Mutating a minibinder against a NERD domain protein

Our target was a NERD domain-containing protein from Pseudomonadota, possibly just one domain of it. The site combined a largely hydrophobic helical surface, a neighbouring strand and the end of the chain.

Target sequence: MNAWFQQHKLAYVGICQNKNSFATLFHGTAKRPDFLLLLPSLGMIAIDAKNYTPSRGELTLSLEEELKKALTFERLFRLPLWYAYCDKGNMGQNWYWISALKALEVGEVRDGSNGQFLAIKMEHFETIASPKDLAKLYTHTLPSLEKVAAGV

Starting binder, 93 residues: GAARRRREQFRVKFKLVVQYRGYGPEPSALPFLDELEGFIERRGKKFSAEVLEDIAEILEEAAEYQRGRSSIAARRFERLARLARRLAEEAAQ

In silico complex, binder last:
């Protein structure tokens, strides 16, 4: 992702991943993003880059290790957090992006061997292939209670 | 079955939404409480007793969290939890 940001001359900051660069009180509770990206007229967003290929048209997020920590990050730092998945089979040209709040809204909760996770259909991701596609990230909405209650 | 799976999915997601939006300071929690009240009024009679009990438990936890932080938010969560429990009792009859 760093090379992609540099290639397209985007206004970004890489976040140091050294153990001592993130306060210990956040360890186990808040997600440390990989990047901050400035979107003109919107402000900063936080980005967590993932190297993951979809399985059966879905990508997954652990509830405990990913989503809850991302929501804590958003609440404490007041920045939207986006997951950006790189399909390395496309030589890093396509990135599939979803906000943590969108993942919460549309993801299906399932049980796995390491705890609960969200399974998220690829249709809910934004495909970002060039800088003009970043306009798709300007839509940041809170989870709809009506959508969360769908089918109940 | 499928109904039990949908109930568990809702319980998990609703709790996270309440924690994300309802555990904030008053300027963010009070607008969420307004939305939540409207949501319960619109959808409450359509939920099963079990779902309404899950809602009530989650709102009681939010009330407890807000005690000592925002007494206004705590009282509103508690009132909405009581409403959910009344609706659950009605749904069980």
């Amino acid at each position: 992702m760093n090379a992609w940001f540099q290639q397209h001359k985007l206004a970004y900051v890489g976040i140091c991943q050294n153990k001592n660069s993130f306060a210990t009180l956040f360890h186990g509770t808040a997600k440390r993003p990989d990047f901050l990206l400035l979107l003109p007229s919107l402000g900063m967003i936080a980005i967590d880059a993932k190297n993951y290929t979809p399985s059966r048209g879905e990508l997954t997020l652990s509830l405990e290790e990913e989503l809850k920590k991302a929501l804590t990050f958003e609440r404490l730092f007041r920045l939207p957090l986006w997951y950006a998945y790189c399909d390395k089979g496309n030589m890093g040209q396509n990135w599939y992006w979803i906000s943590a709040l969108k993942a919460l809204e549309v993801g299906e909760v399932r049980d796995g061997s390491n705890g609960q996770f969200l399974a998220i259909k690829m249709e809910h991701f934004e495909t970002i292939a060039s800088p003009k596609d970043l306009a798709k990230l300007y839509t940041h909405t809170l989870p709809s209670l009506e959508k969360v209650a769908a089918g109940v | 079955g499928a109904a039990r799976r949908r109930r568990e999915q809702f319980r998990v997601k609703f709790k996270l939404v309440v924690q994300y939006r309802g555990y904030g300071p008053e300027p963010s929690a009070l607008p969420f409480l307004d939305e939540l009240e409207g949501f319960i009024e619109r959808r409450g009679k359509k939920f099963s007793a079990e779902v309404l009990e899950d809602i009530a438990e989650i709102l009681e936890e939010a009330a407890e969290y807000q005690r000592g932080r925002s007494s206004i938010a705590a009282r509103r969560f508690e009132r909405l939890a009581r409403l959910a429990r009344r609706l659950a009792e009605e749904a069980a009859q």

The binder laid its first helix across target L71, L104 and V109, while its second helix covered the target's last stretch, from L145 to V152. All structures and binding outcomes here were computed with a model, and none was measured. A script chose the mutations and made each mutant from the running best, which was replaced only when a mutant ranked higher.

1. We began with G24→Q, which was predicted to be neutral. The glycine, in a binder loop, had no lasting contact with the target. Glutamine reached out to hydrogen-bond with target R78, but a bond at the rim may gain little over bonding with water.

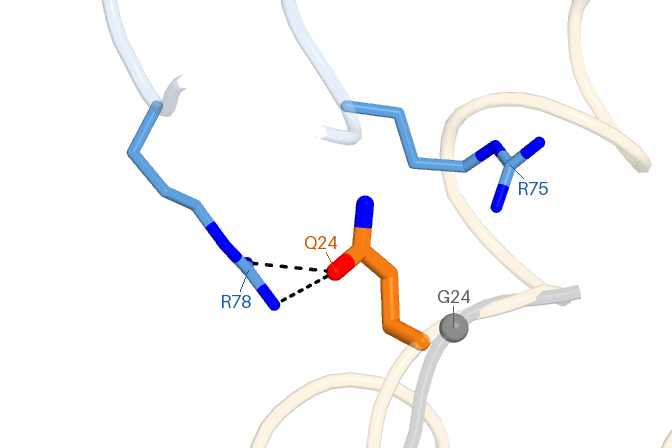
G24→Q near target R75 and R78, with the old side chain gray, the new one orange and target residues blue. Dashes in these pictures mark polar contacts in a single prediction; the text follows the consensus of the predictions, so the two can differ.

2. With L16→F and F39→R together, the mutant ranked far worse. In the binder's first helix, L16 had rested against target K68, L71 and L104; in the second, F39 had covered target L145, E146 and A149. The model could no longer place the binder reliably. Extra bulk at one hydrophobic patch or charge at the other could have been responsible.

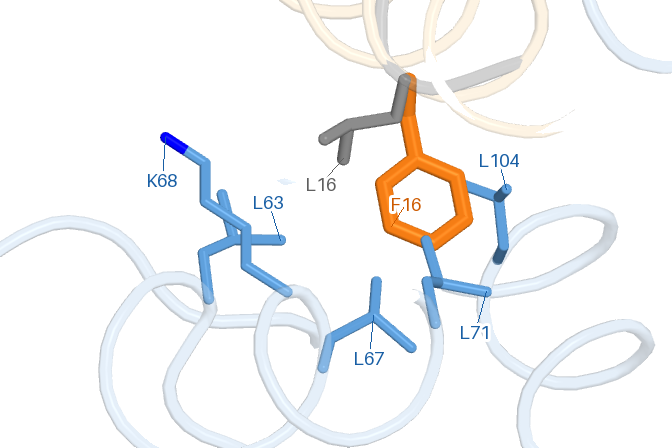
L16→F laid onto the earlier pose, with target L63, L67, K68, L71 and L104.

3. The pair F32→Y and R43→H, both in the second helix, ranked worse. Either ring at 32 only grazed target L145. Binder R43 had formed a salt bridge with target E146 and hydrogen bonds to the backbone of A149 and V152, whereas the shorter histidine reached only E146. Lost reach was a plausible cause, though the two mutations were not separated.

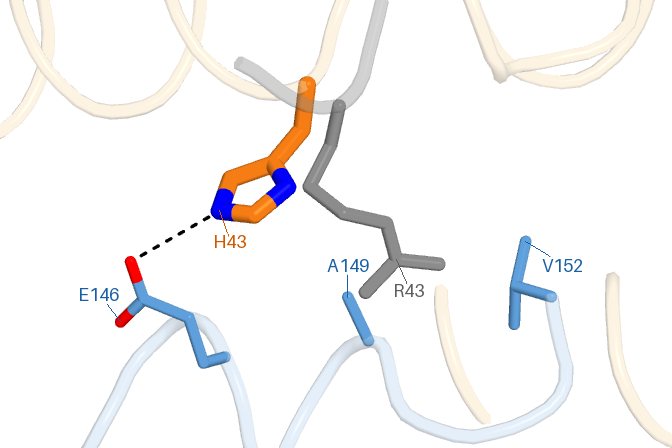
R43→H beside target E146, A149 and V152.

4. Y20→D made the binder less likely to bind, by the model. This first-helix tyrosine had lain against target L71, E74 and L101 and hydrogen-bonded to E74. Aspartate gave up that packing and put a negative charge near the glutamate, and both probably hurt. Binder E8 also lost its bond to target Q116.

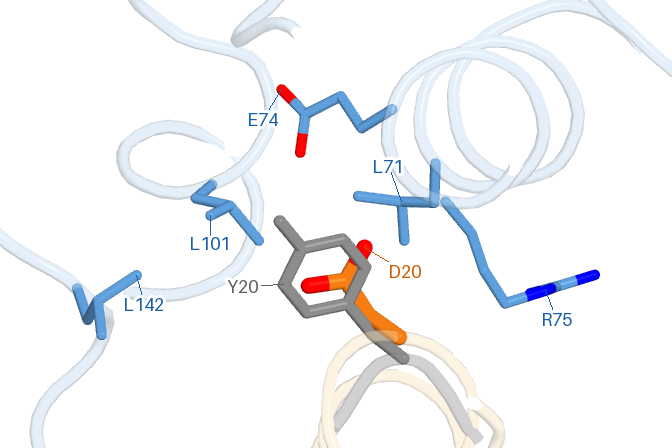
Y20→D among target L71, E74, R75, L101 and L142.

5. On making V12→N in the first helix, the modelled interface deteriorated. Valine had only brushed target L63, V109 and Q116. Asparagine met L63 and hydrogen-bonded to Q116, but binder E8 now sat near the like-charged target D111, and binder K13 lost touch with target V148. Those shifts may have outweighed the new bond.

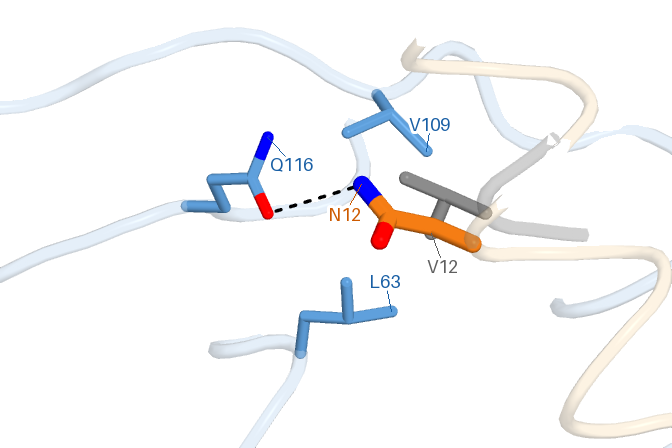
V12→N with target L63, V109 and Q116.

6. Combining Q9→F with F39→K was predicted to be strongly deleterious. Phenylalanine at 9, in the first helix, still touched target V109 but could not make glutamine's hydrogen bond to its backbone. Lysine at 39 kept contact with target L145 but left A149. It formed a salt bridge with target E146 while binder R42 lost its own, so one ion pair merely replaced another. Either mutation could have driven the drop.

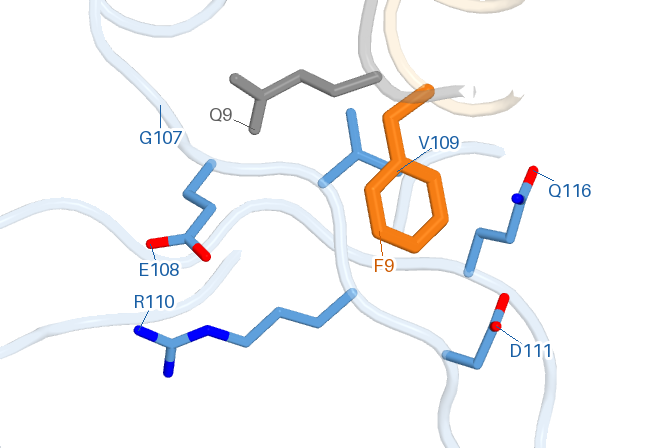
Q9→F alongside target G107 through D111, and Q116.

7. F47→M left the ranking about where it was. In the loop after the binder's second helix, phenylalanine had leaned on target A149 and V152. Methionine only skimmed them, while binder E35 gained contact with target L145. Close packing from this loop seemed dispensable.

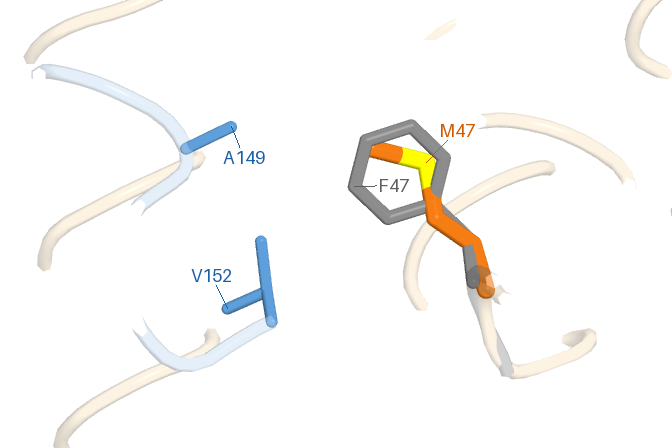
F47→M next to target A149 and V152.

8. R43→Y ranked lower. Tyrosine lay against target E146, without arginine's salt bridge or its hydrogen bonds to the A149 and V152 backbone, and binder E8 again lost target Q116. Together with the histidine mutant, this suggested that the position favored a long, positively charged hydrogen-bond donor.

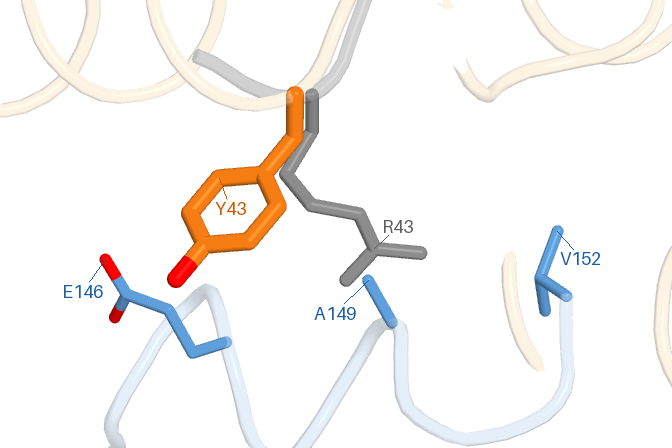
R43→Y facing target E146, A149 and V152.

9. With A29→V, the modelled interface improved, and this mutant became the running best. Neither side chain at this second-helix position made lasting contact with the target, so the contacts did not explain the gain. An effect on the binder's own packing was one possibility.

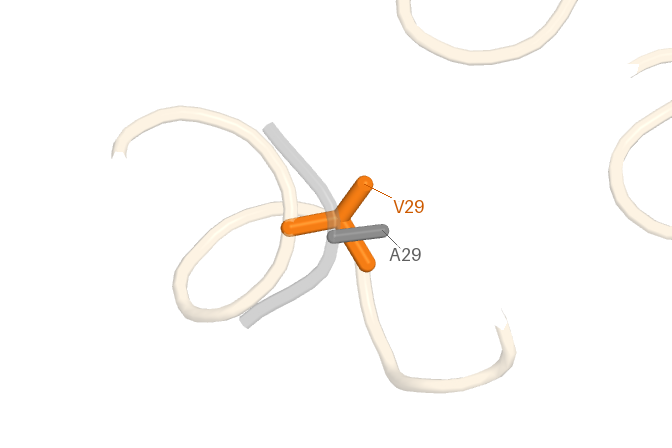
A29→V, with no target residue close enough to be drawn.

10. On that new background, P31→A and S71→A together ranked about the same. These positions, in the binder's second and fourth helices, stayed clear of the target before and after. Binder Y23 picked up a contact with target R75, to no evident benefit.

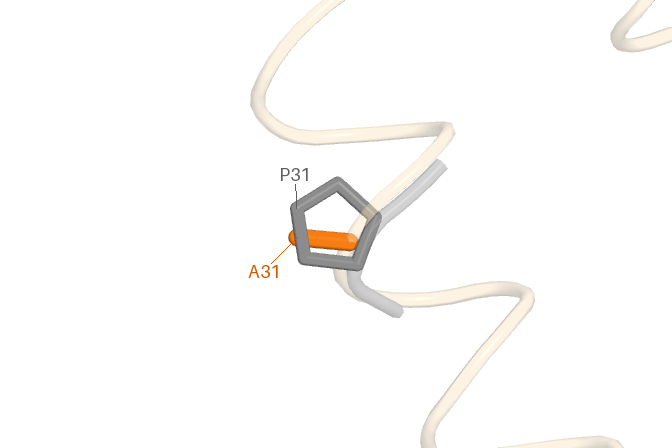
P31→A, with no target residue near enough to appear.

11. The mutant carrying K13→E and L16→Q was much less likely to bind, by the model. In the first helix, K13 had hydrogen-bonded to the backbone of target L104, E105 and G107, while lying against L104, V109 and V148. Binder L16 had contacted target L71 and L104. No trustworthy bound arrangement emerged. Glutamate cannot donate to backbone carbonyls, and glutamine is a poor match for leucines, so both were suspects.

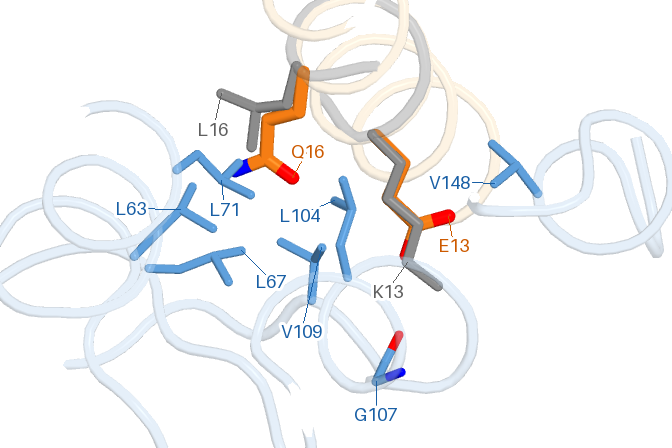
K13→E and L16→Q laid onto the earlier pose, with target L63, L67, L71, L104, G107, V109 and V148.

12. Y20→F with E35→Y made no appreciable difference to the ranking. Phenylalanine lost the hydrogen bond to target E74 but kept tyrosine's packing and added R75. In the second helix, E35 had just grazed target L145; Y35 lay against it and hydrogen-bonded to its backbone and to E146. Binder V17 also reached target L145. The ring at 20 may have mattered more than its hydroxyl, although these gains could have hidden a loss.

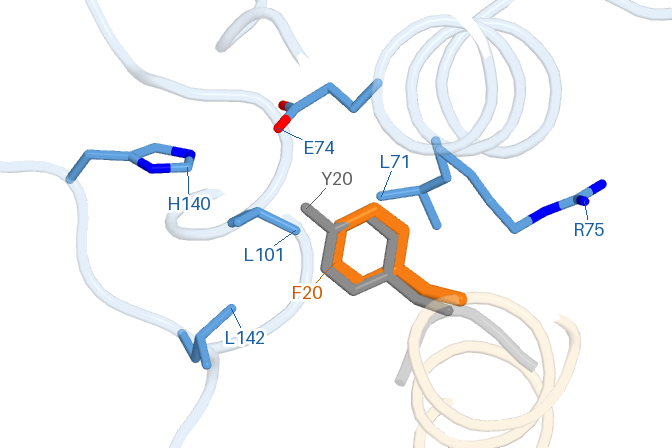
Y20→F among target L71, E74, R75, L101, H140 and L142.

13. F39→M was predicted to be deleterious. Methionine made only glancing contact with target L145, E146 and A149, which the ring had covered. Binder F32 and L36 gained contact with target L145, but binder K13 lost target V148, and binder R43 lost its bond to target V152. Hydrophobicity alone seemed insufficient here, pointing to the value of a broad, flat side chain.

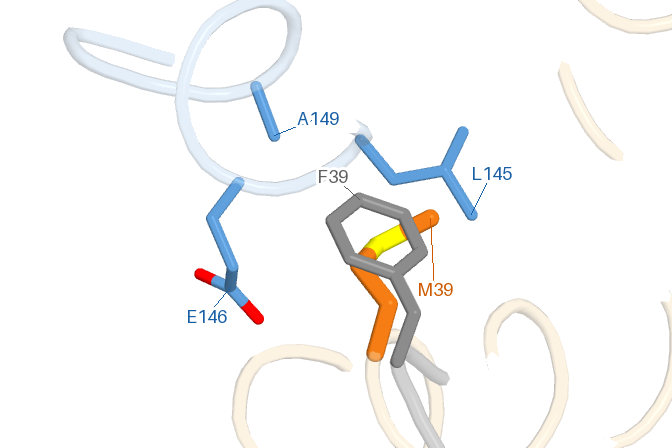
F39→M over target L145, E146 and A149.

14. After L16→I and Y20→V, the modelled interface deteriorated sharply. Residue 16 left target L71 and L104 for L63. Valine at 20 kept target L71 and made a backbone hydrogen bond with R75, but lost E74 and L101. Binder V17 came away from target L104 and P143, while binder Q19 bonded to target K68. The first helix appeared to have shifted, perhaps because these β-branched side chains fitted the surface poorly.

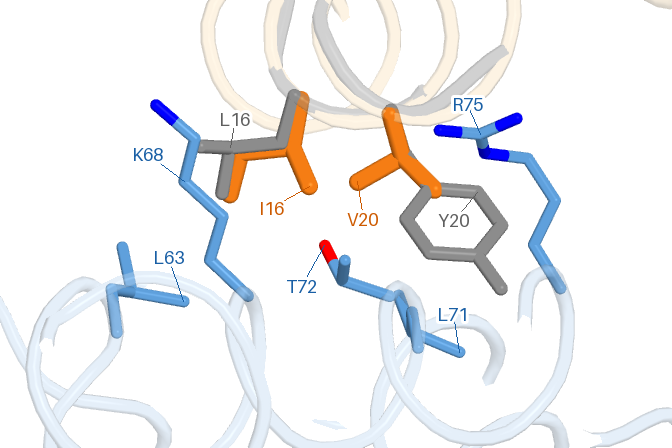
Y20→V and L16→I, with the old binder laid onto the new pose, near target L63, K68, L71, T72 and R75.

15. R6→F ranked far lower. Early in the first helix, arginine had touched target G151 and hydrogen-bonded to its backbone. The ring settled instead against target A149 and V152, and binder F10, R43 and V51 all lost their contacts with V152. It may have displaced the target's tail from its usual seat.

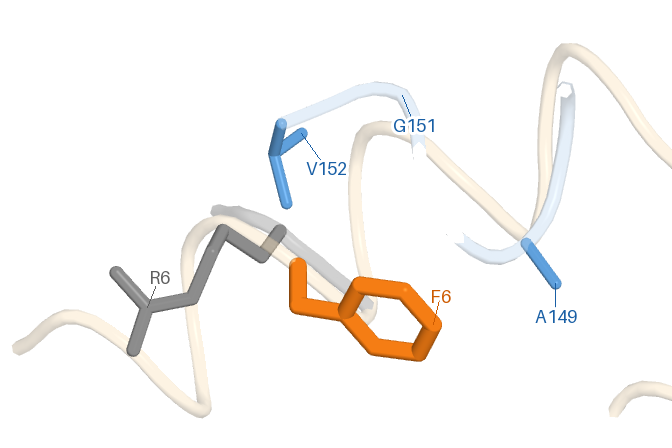
R6→F by target A149, G151 and V152.

16. R6→L was predicted to be neutral. Leucine stayed against target G151 without the hydrogen bond. That bond therefore seemed expendable, and phenylalanine's cost more likely came from crowding the tail.

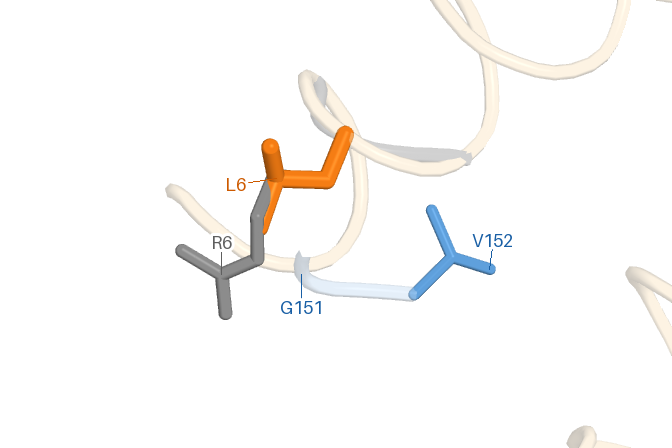
R6→L by target G151 and V152.

17. Y20→K paired with F47→M ranked worse. Lysine still lay along target L71, E74 and L101 and formed a salt bridge with E74. Methionine touched target V152 but not A149, and binder P25 gained target R78. Since F47→M alone had been neutral earlier, the loss probably came from position 20, where a complementary charge apparently could not replace a ring.

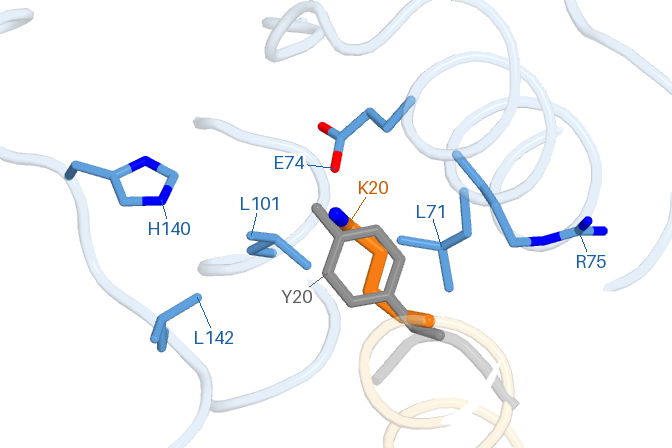
Y20→K among target L71, E74, R75, L101, H140 and L142.

18. Q9→N together with K13→R ranked better and became the running best. Asparagine kept glutamine's packing and backbone hydrogen bond with target V109 and added contact with E108. Arginine retained lysine's contacts and also hydrogen-bonded to the backbone of target V148. Its wider guanidinium group plausibly tied the target's L104–G107 turn to its last helix, though neither mutation was tested alone.

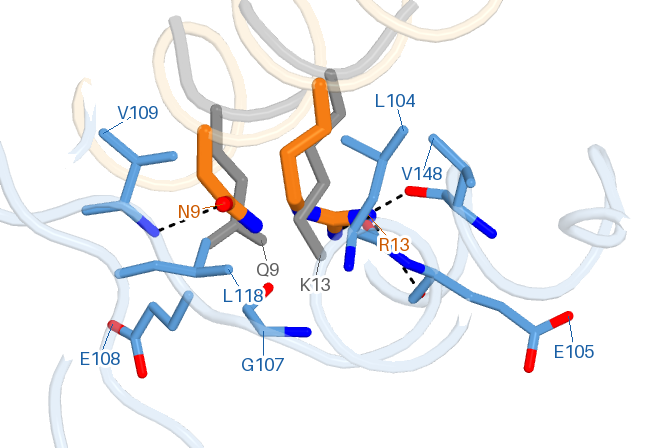
K13→R and Q9→N with target L104, E105, G107, E108, V109, L118 and V148.

That last mutant was the overall best. It carried A29→V, Q9→N and K13→R, ranked above the start and had a confidently predicted interface.

Final binder: GAARRRRENFRVRFKLVVQYRGYGPEPSVLPFLDELEGFIERRGKKFSAEVLEDIAEILEEAAEYQRGRSSIAARRFERLARLARRLAEEAAQ

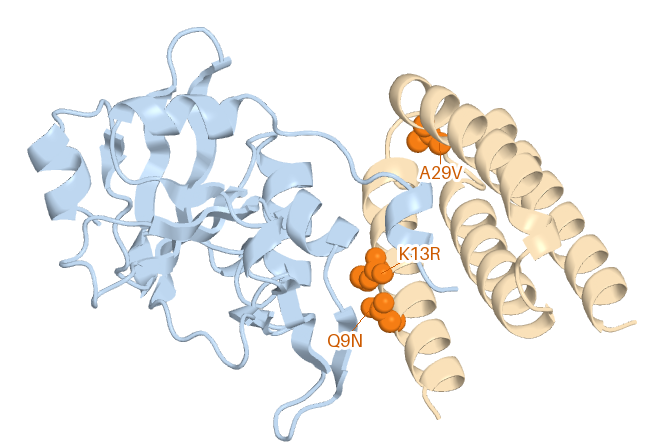
The final complex, with the target pale blue, the binder pale orange and side chains that differ from the start as orange spheres.

So what did this target want? The predictions favored hydrogen-bond donors aimed at its exposed backbone: arginine at binder position 13 for target L104, E105, G107 and V148, a small amide at 9 for V109, and arginine at 43 for A149 and V152. They also favored well-fitted hydrophobic cover: an aromatic ring at 20 over target L71 and L101, phenylalanine at 39 over L145 and A149, and probably leucine at 16 against L71 and L104. The evidence for 9, 13 and 16 came only from paired mutations. Valine at 29 was favored for reasons the contacts left open.

The predictions argued against acid near target E74, asparagine at binder position 12, and a ring at 6 crowding target V152. Positions 24 and 47 tolerated the changes tried. Above all, a new hydrogen bond or salt bridge was no guarantee of a better ranking, especially when existing packing was lost along the way.